# Mutating a minibinder against a 2Fe-2S ferredoxin

The target is a 2Fe-2S ferredoxin from Cytophagales.

Target sequence: MPTVVIANLQSKSIHCEDKRESLLDILLSATDWMHACGAKGRCTTCKAKILSGMENLTPRTRPEEQYAKLNKLREDERLTCQTIPIGDVTIEVPKETQLPHLTYSK

Starting binder sequence: SRRMKLKLARSVVGMLADYAYYNLEGASPRVRRLLRRAQRIIERMRRSDDLREIARLLRELLRVFREAGLRGFETMKRPMEYMIRVLEEN

Modelled complex:
């Protein structure tokens, strides 16, 4: 069962109970995470920087590839609504989507 | 400080603009009208340096977004409520 660690949110650790949950749904079970378009792959506000465990995420989707071509999704970033973790992953909340009511370490 | 509060408010307003914008596609006519109203409120907030006015506009915007019934409202509600408290705090 995968564990998701959010490094810059005090290393918050989330244990995944369901193999088919998107990374976004896992994050929303334990914290707030930006997702302006409602998890439709039509924005990049749900993105996360992947510090480790990129190989444990399902492959990039067409929306992710399109944003990558537009230079709006870096090689070390994933849209959390578009991927499912199948193993452990450590991520970071990008500064531009950090929420004001949460405390981040960087 | 007043400058720090205004800076934080500007950041939250940007997030709310994204929320309104990215939900226009496919919205019903009723929801689109609510989102266009939300966009007008957001623009008024951008033009204001009055912390109390921004807080009042955030409250109005909360009601508009709640009525729109959009996905993700619970996540957007929390930064809005937090910002209202900060702006009204002496």

All structures and binding outcomes here are computational predictions, and none has been measured.

## Round 1: R78Y

The mutation R78Y, in helix 4 of the binder, is predicted to be strongly deleterious. R78 lies against target D32 and H101 and forms a salt bridge with D32. Tyrosine has no positive charge to offer the aspartate, which may explain the loss, but the variant cannot be placed reliably on the target. The starting sequence remains the working design.

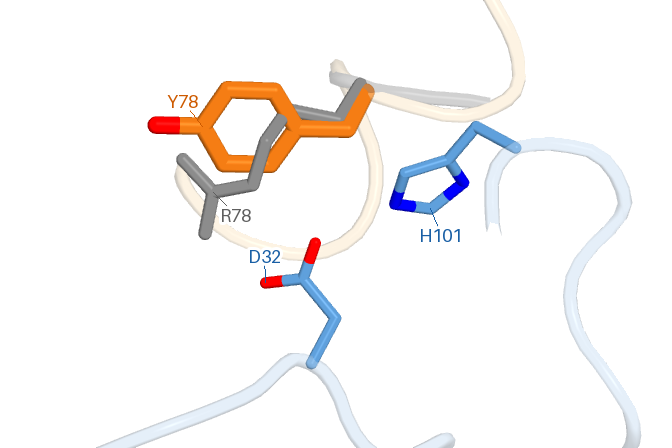
R78Y laid onto the earlier design's pose near target D32 and H101, with the old side chain gray, the new one orange and target residues blue. These views use one predicted model apiece and draw its polar contacts as dashes; only those that persist from model to model count as bonds in the text.

## Round 2: L62N and Y82H

Together, L62N and Y82H are predicted to be highly deleterious, and neither is kept. Binder L62, in helix 3, has no consistent target contact, while Y82, in helix 4, rests on target P100 and H101. Asparagine might disturb the binder's fold, and histidine might cover the target rings less well. With the variant's position uncertain, neither mutation can be singled out.

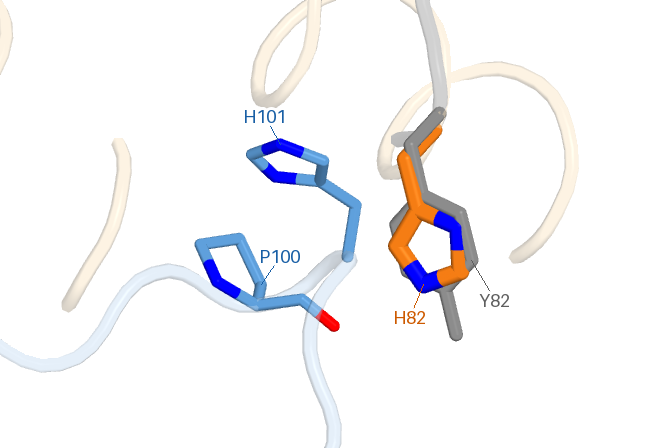
Binder Y82H beside target P100 and H101.

## Round 3: L8G

A large deleterious effect is predicted for L8G, in helix 1, so leucine stays. Binder L8 touches target P100, whereas glycine makes no lasting contact. Glycine also makes a backbone more flexible, so the cost may come from a less stable helix rather than from the missing contact.

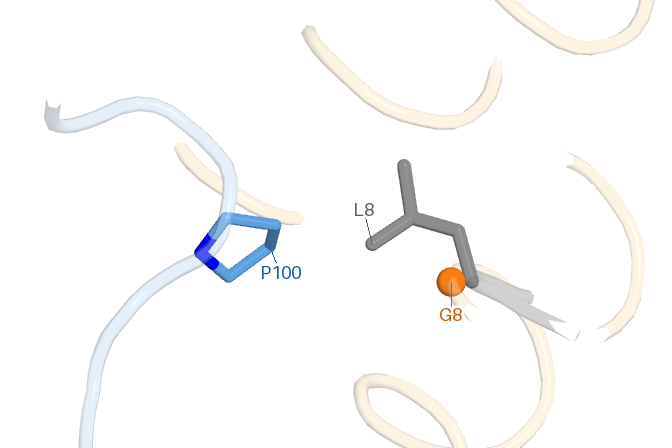
Binder L8G near target P100.

## Round 4: R78S

R78S is predicted to be strongly deleterious and is dropped. The variant has no dependable bound arrangement, so its contacts are unknown. Small serine and bulky tyrosine now give the same outcome, suggesting that what matters is arginine's charge and its reach toward target D32.

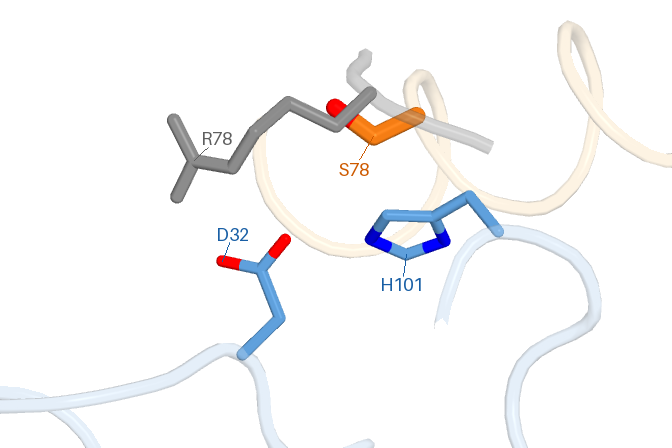
Binder R78S with target D32 and H101.

## Round 5: P79Q and Y82S

The helix 4 pair P79Q and Y82S is predicted to be severely deleterious, leaving the working design unchanged. Binder P79 and Y82 both sit against target P100 and H101. Replacing their rings with polar side chains plausibly removes useful packing, although the new complex is too uncertain to show this and the two effects cannot be separated.

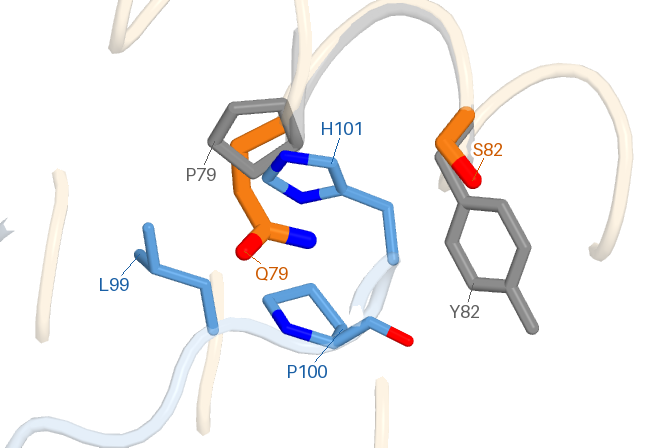
P79Q and Y82S laid onto the earlier design's pose, with target L99, P100 and H101.

## Round 6: M15Y and P79M

Combining M15Y and P79M is predicted to be strongly beneficial. In helix 1, binder M15 touches target L99 and P100. Its replacement, Y15, spreads across target M34, T97, Q98 and L99 and hydrogen bonds to the backbone of E96 and Q98. Tyrosine seems suited to this site, offering a ring for nonpolar surfaces and a hydroxyl for exposed backbone.

Binder M79 keeps proline's contacts with target P100 and H101 and may make helix 4 more regular. Nearby, binder T75 leaves target H35 to touch and hydrogen bond with D32, while binder R78 loses its packing against that aspartate. The gain belongs to the pair, since neither mutation is tested alone, and both enter the working design.

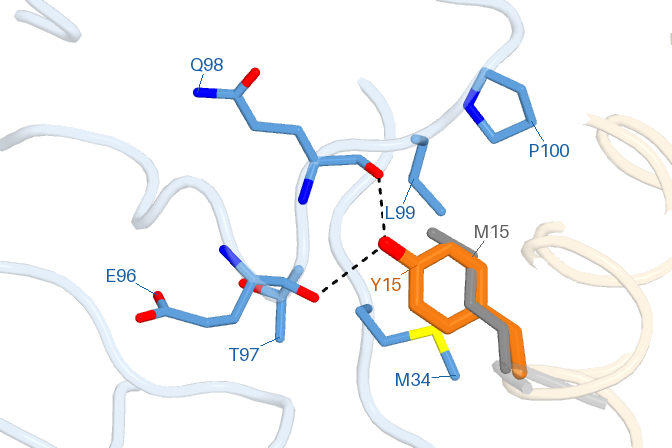
Binder M15Y among target M34, E96, T97, Q98, L99 and P100.

## Round 7: L8Y and Y82L

L8Y with Y82L is predicted to be highly deleterious, and the pair is discarded. Binder Y8 still touches target P100 and adds a hydrogen bond to its backbone, but binder L82 loses P100 and retains only H101. Elsewhere, the backbone of binder E25 gains a hydrogen bond to target R42, and binder T75 reaches target L99. Lost packing at position 82 may outweigh these additions, though Y8 could also contribute to the decline.

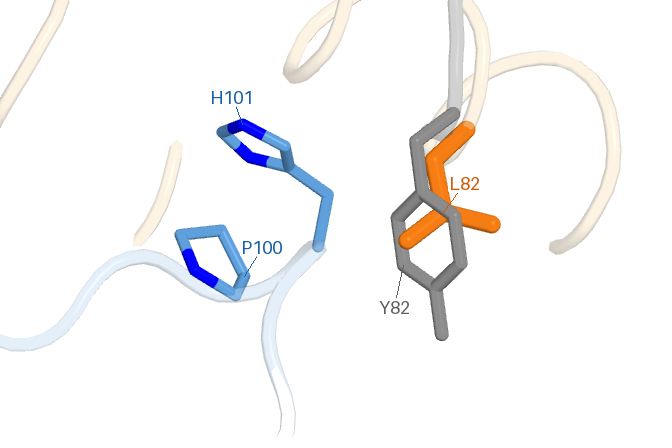
Binder Y82L next to target P100 and H101.

## Round 8: Y22N

The prediction for Y22N, in helix 1, is strongly deleterious, so tyrosine is retained. Binder Y22 covers target A36, C37 and C43, while asparagine reaches only C37. A short polar side chain appears to be a poor match for this largely nonpolar patch.

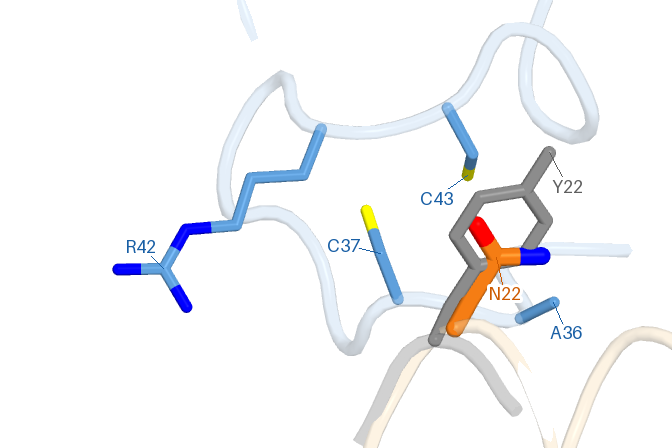
Binder Y22N with target A36, C37, R42 and C43.

## Round 9: L51F

L51F, in helix 3, is predicted to be neutral. Neither side chain makes a persistent contact with the target, which probably explains why the exchange matters little. Binder T75 picks up a contact with target L99 without a clear benefit, and the working design keeps L51.

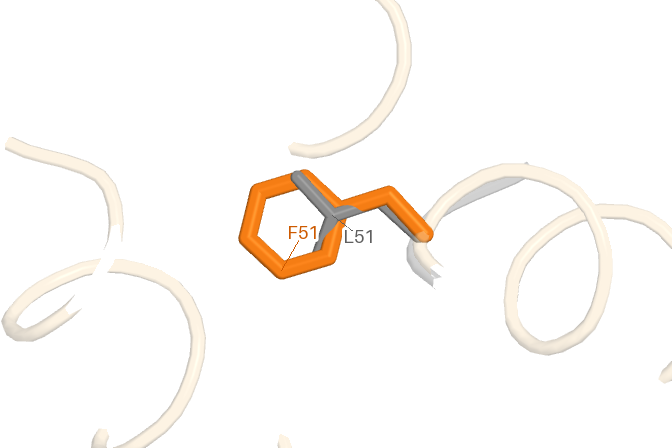
Binder L51F, with no target residue close enough to be drawn.

## Round 10: Y82V

On its own, Y82V is predicted to be severely deleterious and is set aside. Like leucine in round 7, valine holds on to target H101 but loses P100. This single mutation isolates position 82 and suggests that tyrosine's broad ring is valuable because it spans both target residues.

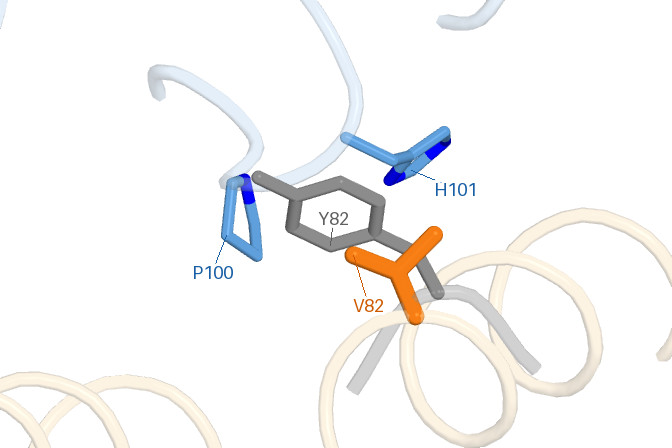
Binder Y82V beside target P100 and H101.

## Round 11: D18Y and E25D

For D18Y plus E25D, the predicted effect is strongly deleterious, and neither is carried forward. Binder position 18, in helix 1, only grazes target A36 and T45 with either side chain. In the following loop, binder E25 hardly meets target R42, whereas the new aspartate forms a salt bridge with it. These contacts do not explain the loss.

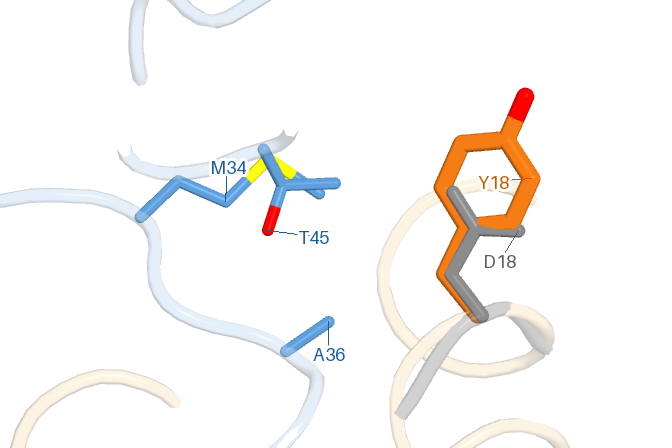
Binder D18Y near target M34, A36 and T45.

## Round 12: L8R

A neutral outcome is predicted for L8R, and the working design stays as it is. Arginine trades leucine's packing against target P100 for a hydrogen bond to that residue's backbone. Both side chains suit a helix, which may be why this mutation is tolerated where glycine is not.

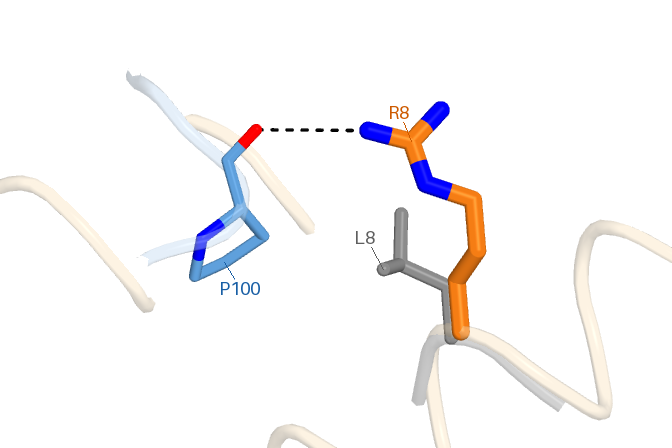
Binder L8R next to target P100.

## Round 13: R71S

The loop mutation R71S is predicted to be deleterious and is not adopted. In the working design, binder R71 forms a salt bridge with target D25 and lies along G38 and A39. Serine merely brushes target G38, presumably lacking both the length and the charge to replace arginine.

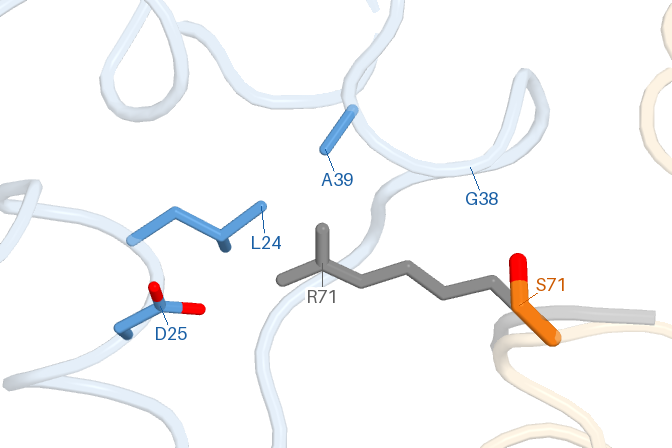
Binder R71S with target L24, D25, G38 and A39.

## Round 14: Y22M

Y22M is predicted to be deleterious, though less so than Y22N, and tyrosine stays. Methionine preserves the contacts with target A36, C37 and C43. Elsewhere, binder Y15 loses its packing against target Q98, while binder R78 settles back against target D32. A flexible nonpolar chain seems to be only a partial substitute for a flat, rigid ring.

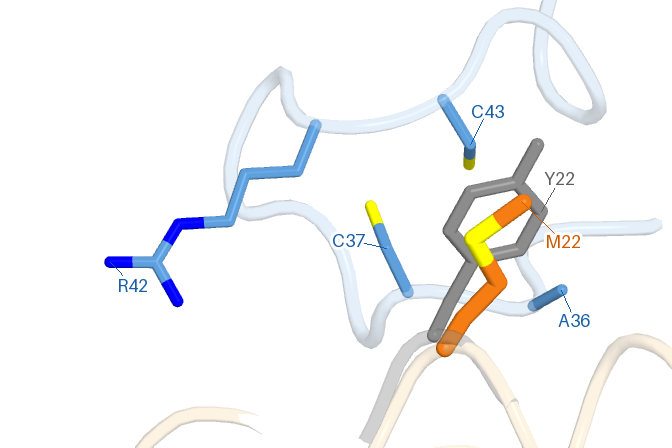
Binder Y22M beside target A36, C37, R42 and C43.

## Round 15: L8V

The mutation L8V is predicted to be neutral, so the working design keeps leucine. Valine scarcely reaches target P100, implying that close packing from binder position 8 is dispensable. This supports the idea that glycine's cost arises in the helix itself.

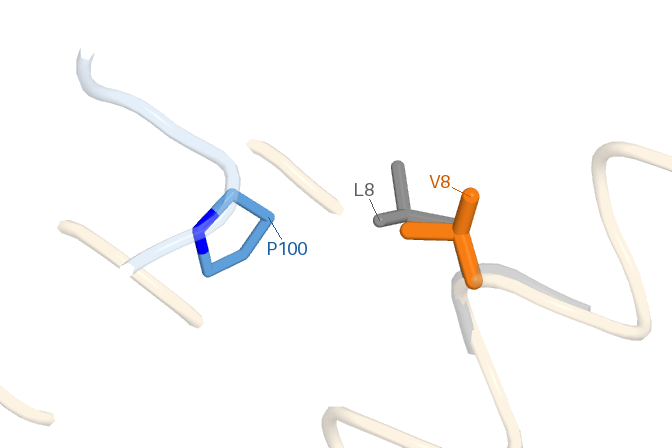
Binder L8V near target P100.

## Round 16: Y22V

Y22V is predicted to have a large deleterious effect and is rejected. Valine touches target A36 and C37 but misses C43, and binder Y15 loses its packing against target T97, Q98 and L99. A new hydrogen bond from binder R71 to the target G38 backbone and a contact between binder T75 and target L99 do not compensate. At position 22, the replacements that lose target C43 fare worst, suggesting that reach matters.

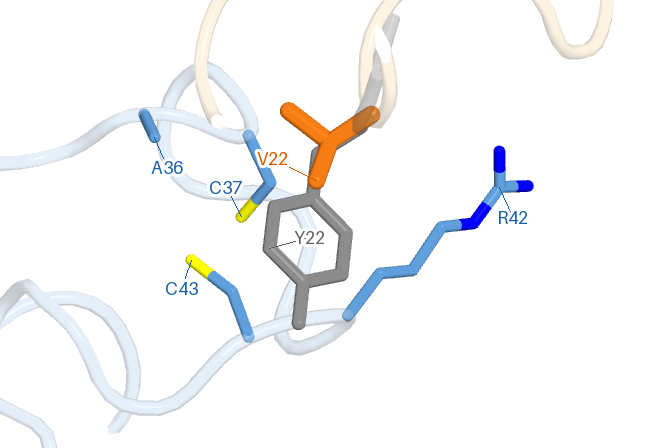
Binder Y22V with target A36, C37, R42 and C43.

## Round 17: T75V

T75V, in helix 4, is predicted to be beneficial and joins the working design. Binder T75 touches target D32 and hydrogen bonds to it. Valine, with a methyl in place of the hydroxyl, gives up that bond but rests against both D32 and target L99. Because the two side chains have similar shapes, the gain suggests that this site prefers a nonpolar surface.

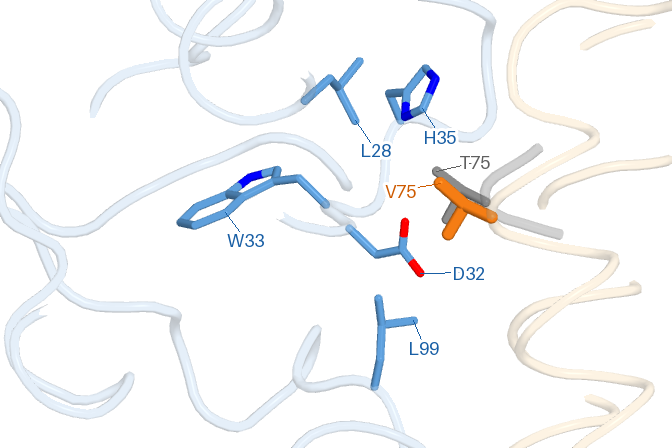
Binder T75V among target L28, D32, W33, H35 and L99.

## The design with M15Y, T75V and P79M

The best design overall carries M15Y, T75V and P79M. It is predicted to bind far better than the starting design, and its interface is modelled with confidence.

Final binder sequence: SRRMKLKLARSVVGYLADYAYYNLEGASPRVRRLLRRAQRIIERMRRSDDLREIARLLRELLRVFREAGLRGFEVMKRMMEYMIRVLEEN

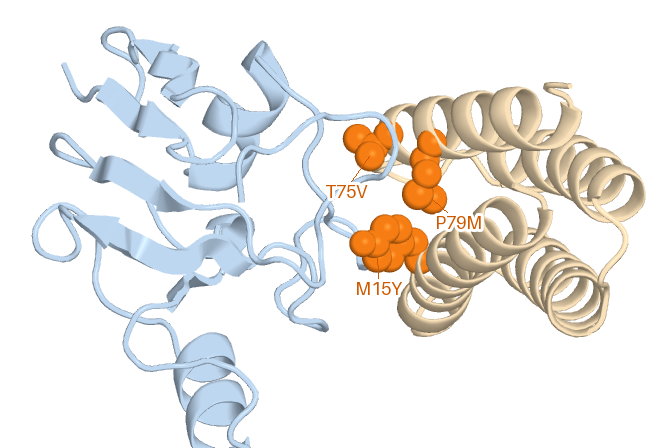
The final complex, with the target pale blue, the binder pale orange and the side chains of M15Y, T75V and P79M as orange spheres.

## What this target wants from a binder

The predictions favor tyrosines that span several target residues. Binder Y22 covers target A36, C37 and C43, and binder Y82 covers target P100 and H101. Binder Y15, favored together with M79, engages target M34 and the loop from E96 to L99, while M79 rests on target P100.

Long, positive side chains are favored at binder positions 71 and 78, where arginines pair with target D25 and D32 respectively. At binder position 75, nonpolar valine is preferred to threonine. Binder Y19 and N23 contact target A36, and binder M76 contacts target M34, but their preferences are untested.

The predictions argue against shrinking binder Y22 or Y82, removing the charge at 71 or 78, combining D18Y with E25D, or placing glycine at position 8, which tolerates leucine, valine and arginine alike. An added hydrogen bond or salt bridge does not by itself ensure better predicted binding.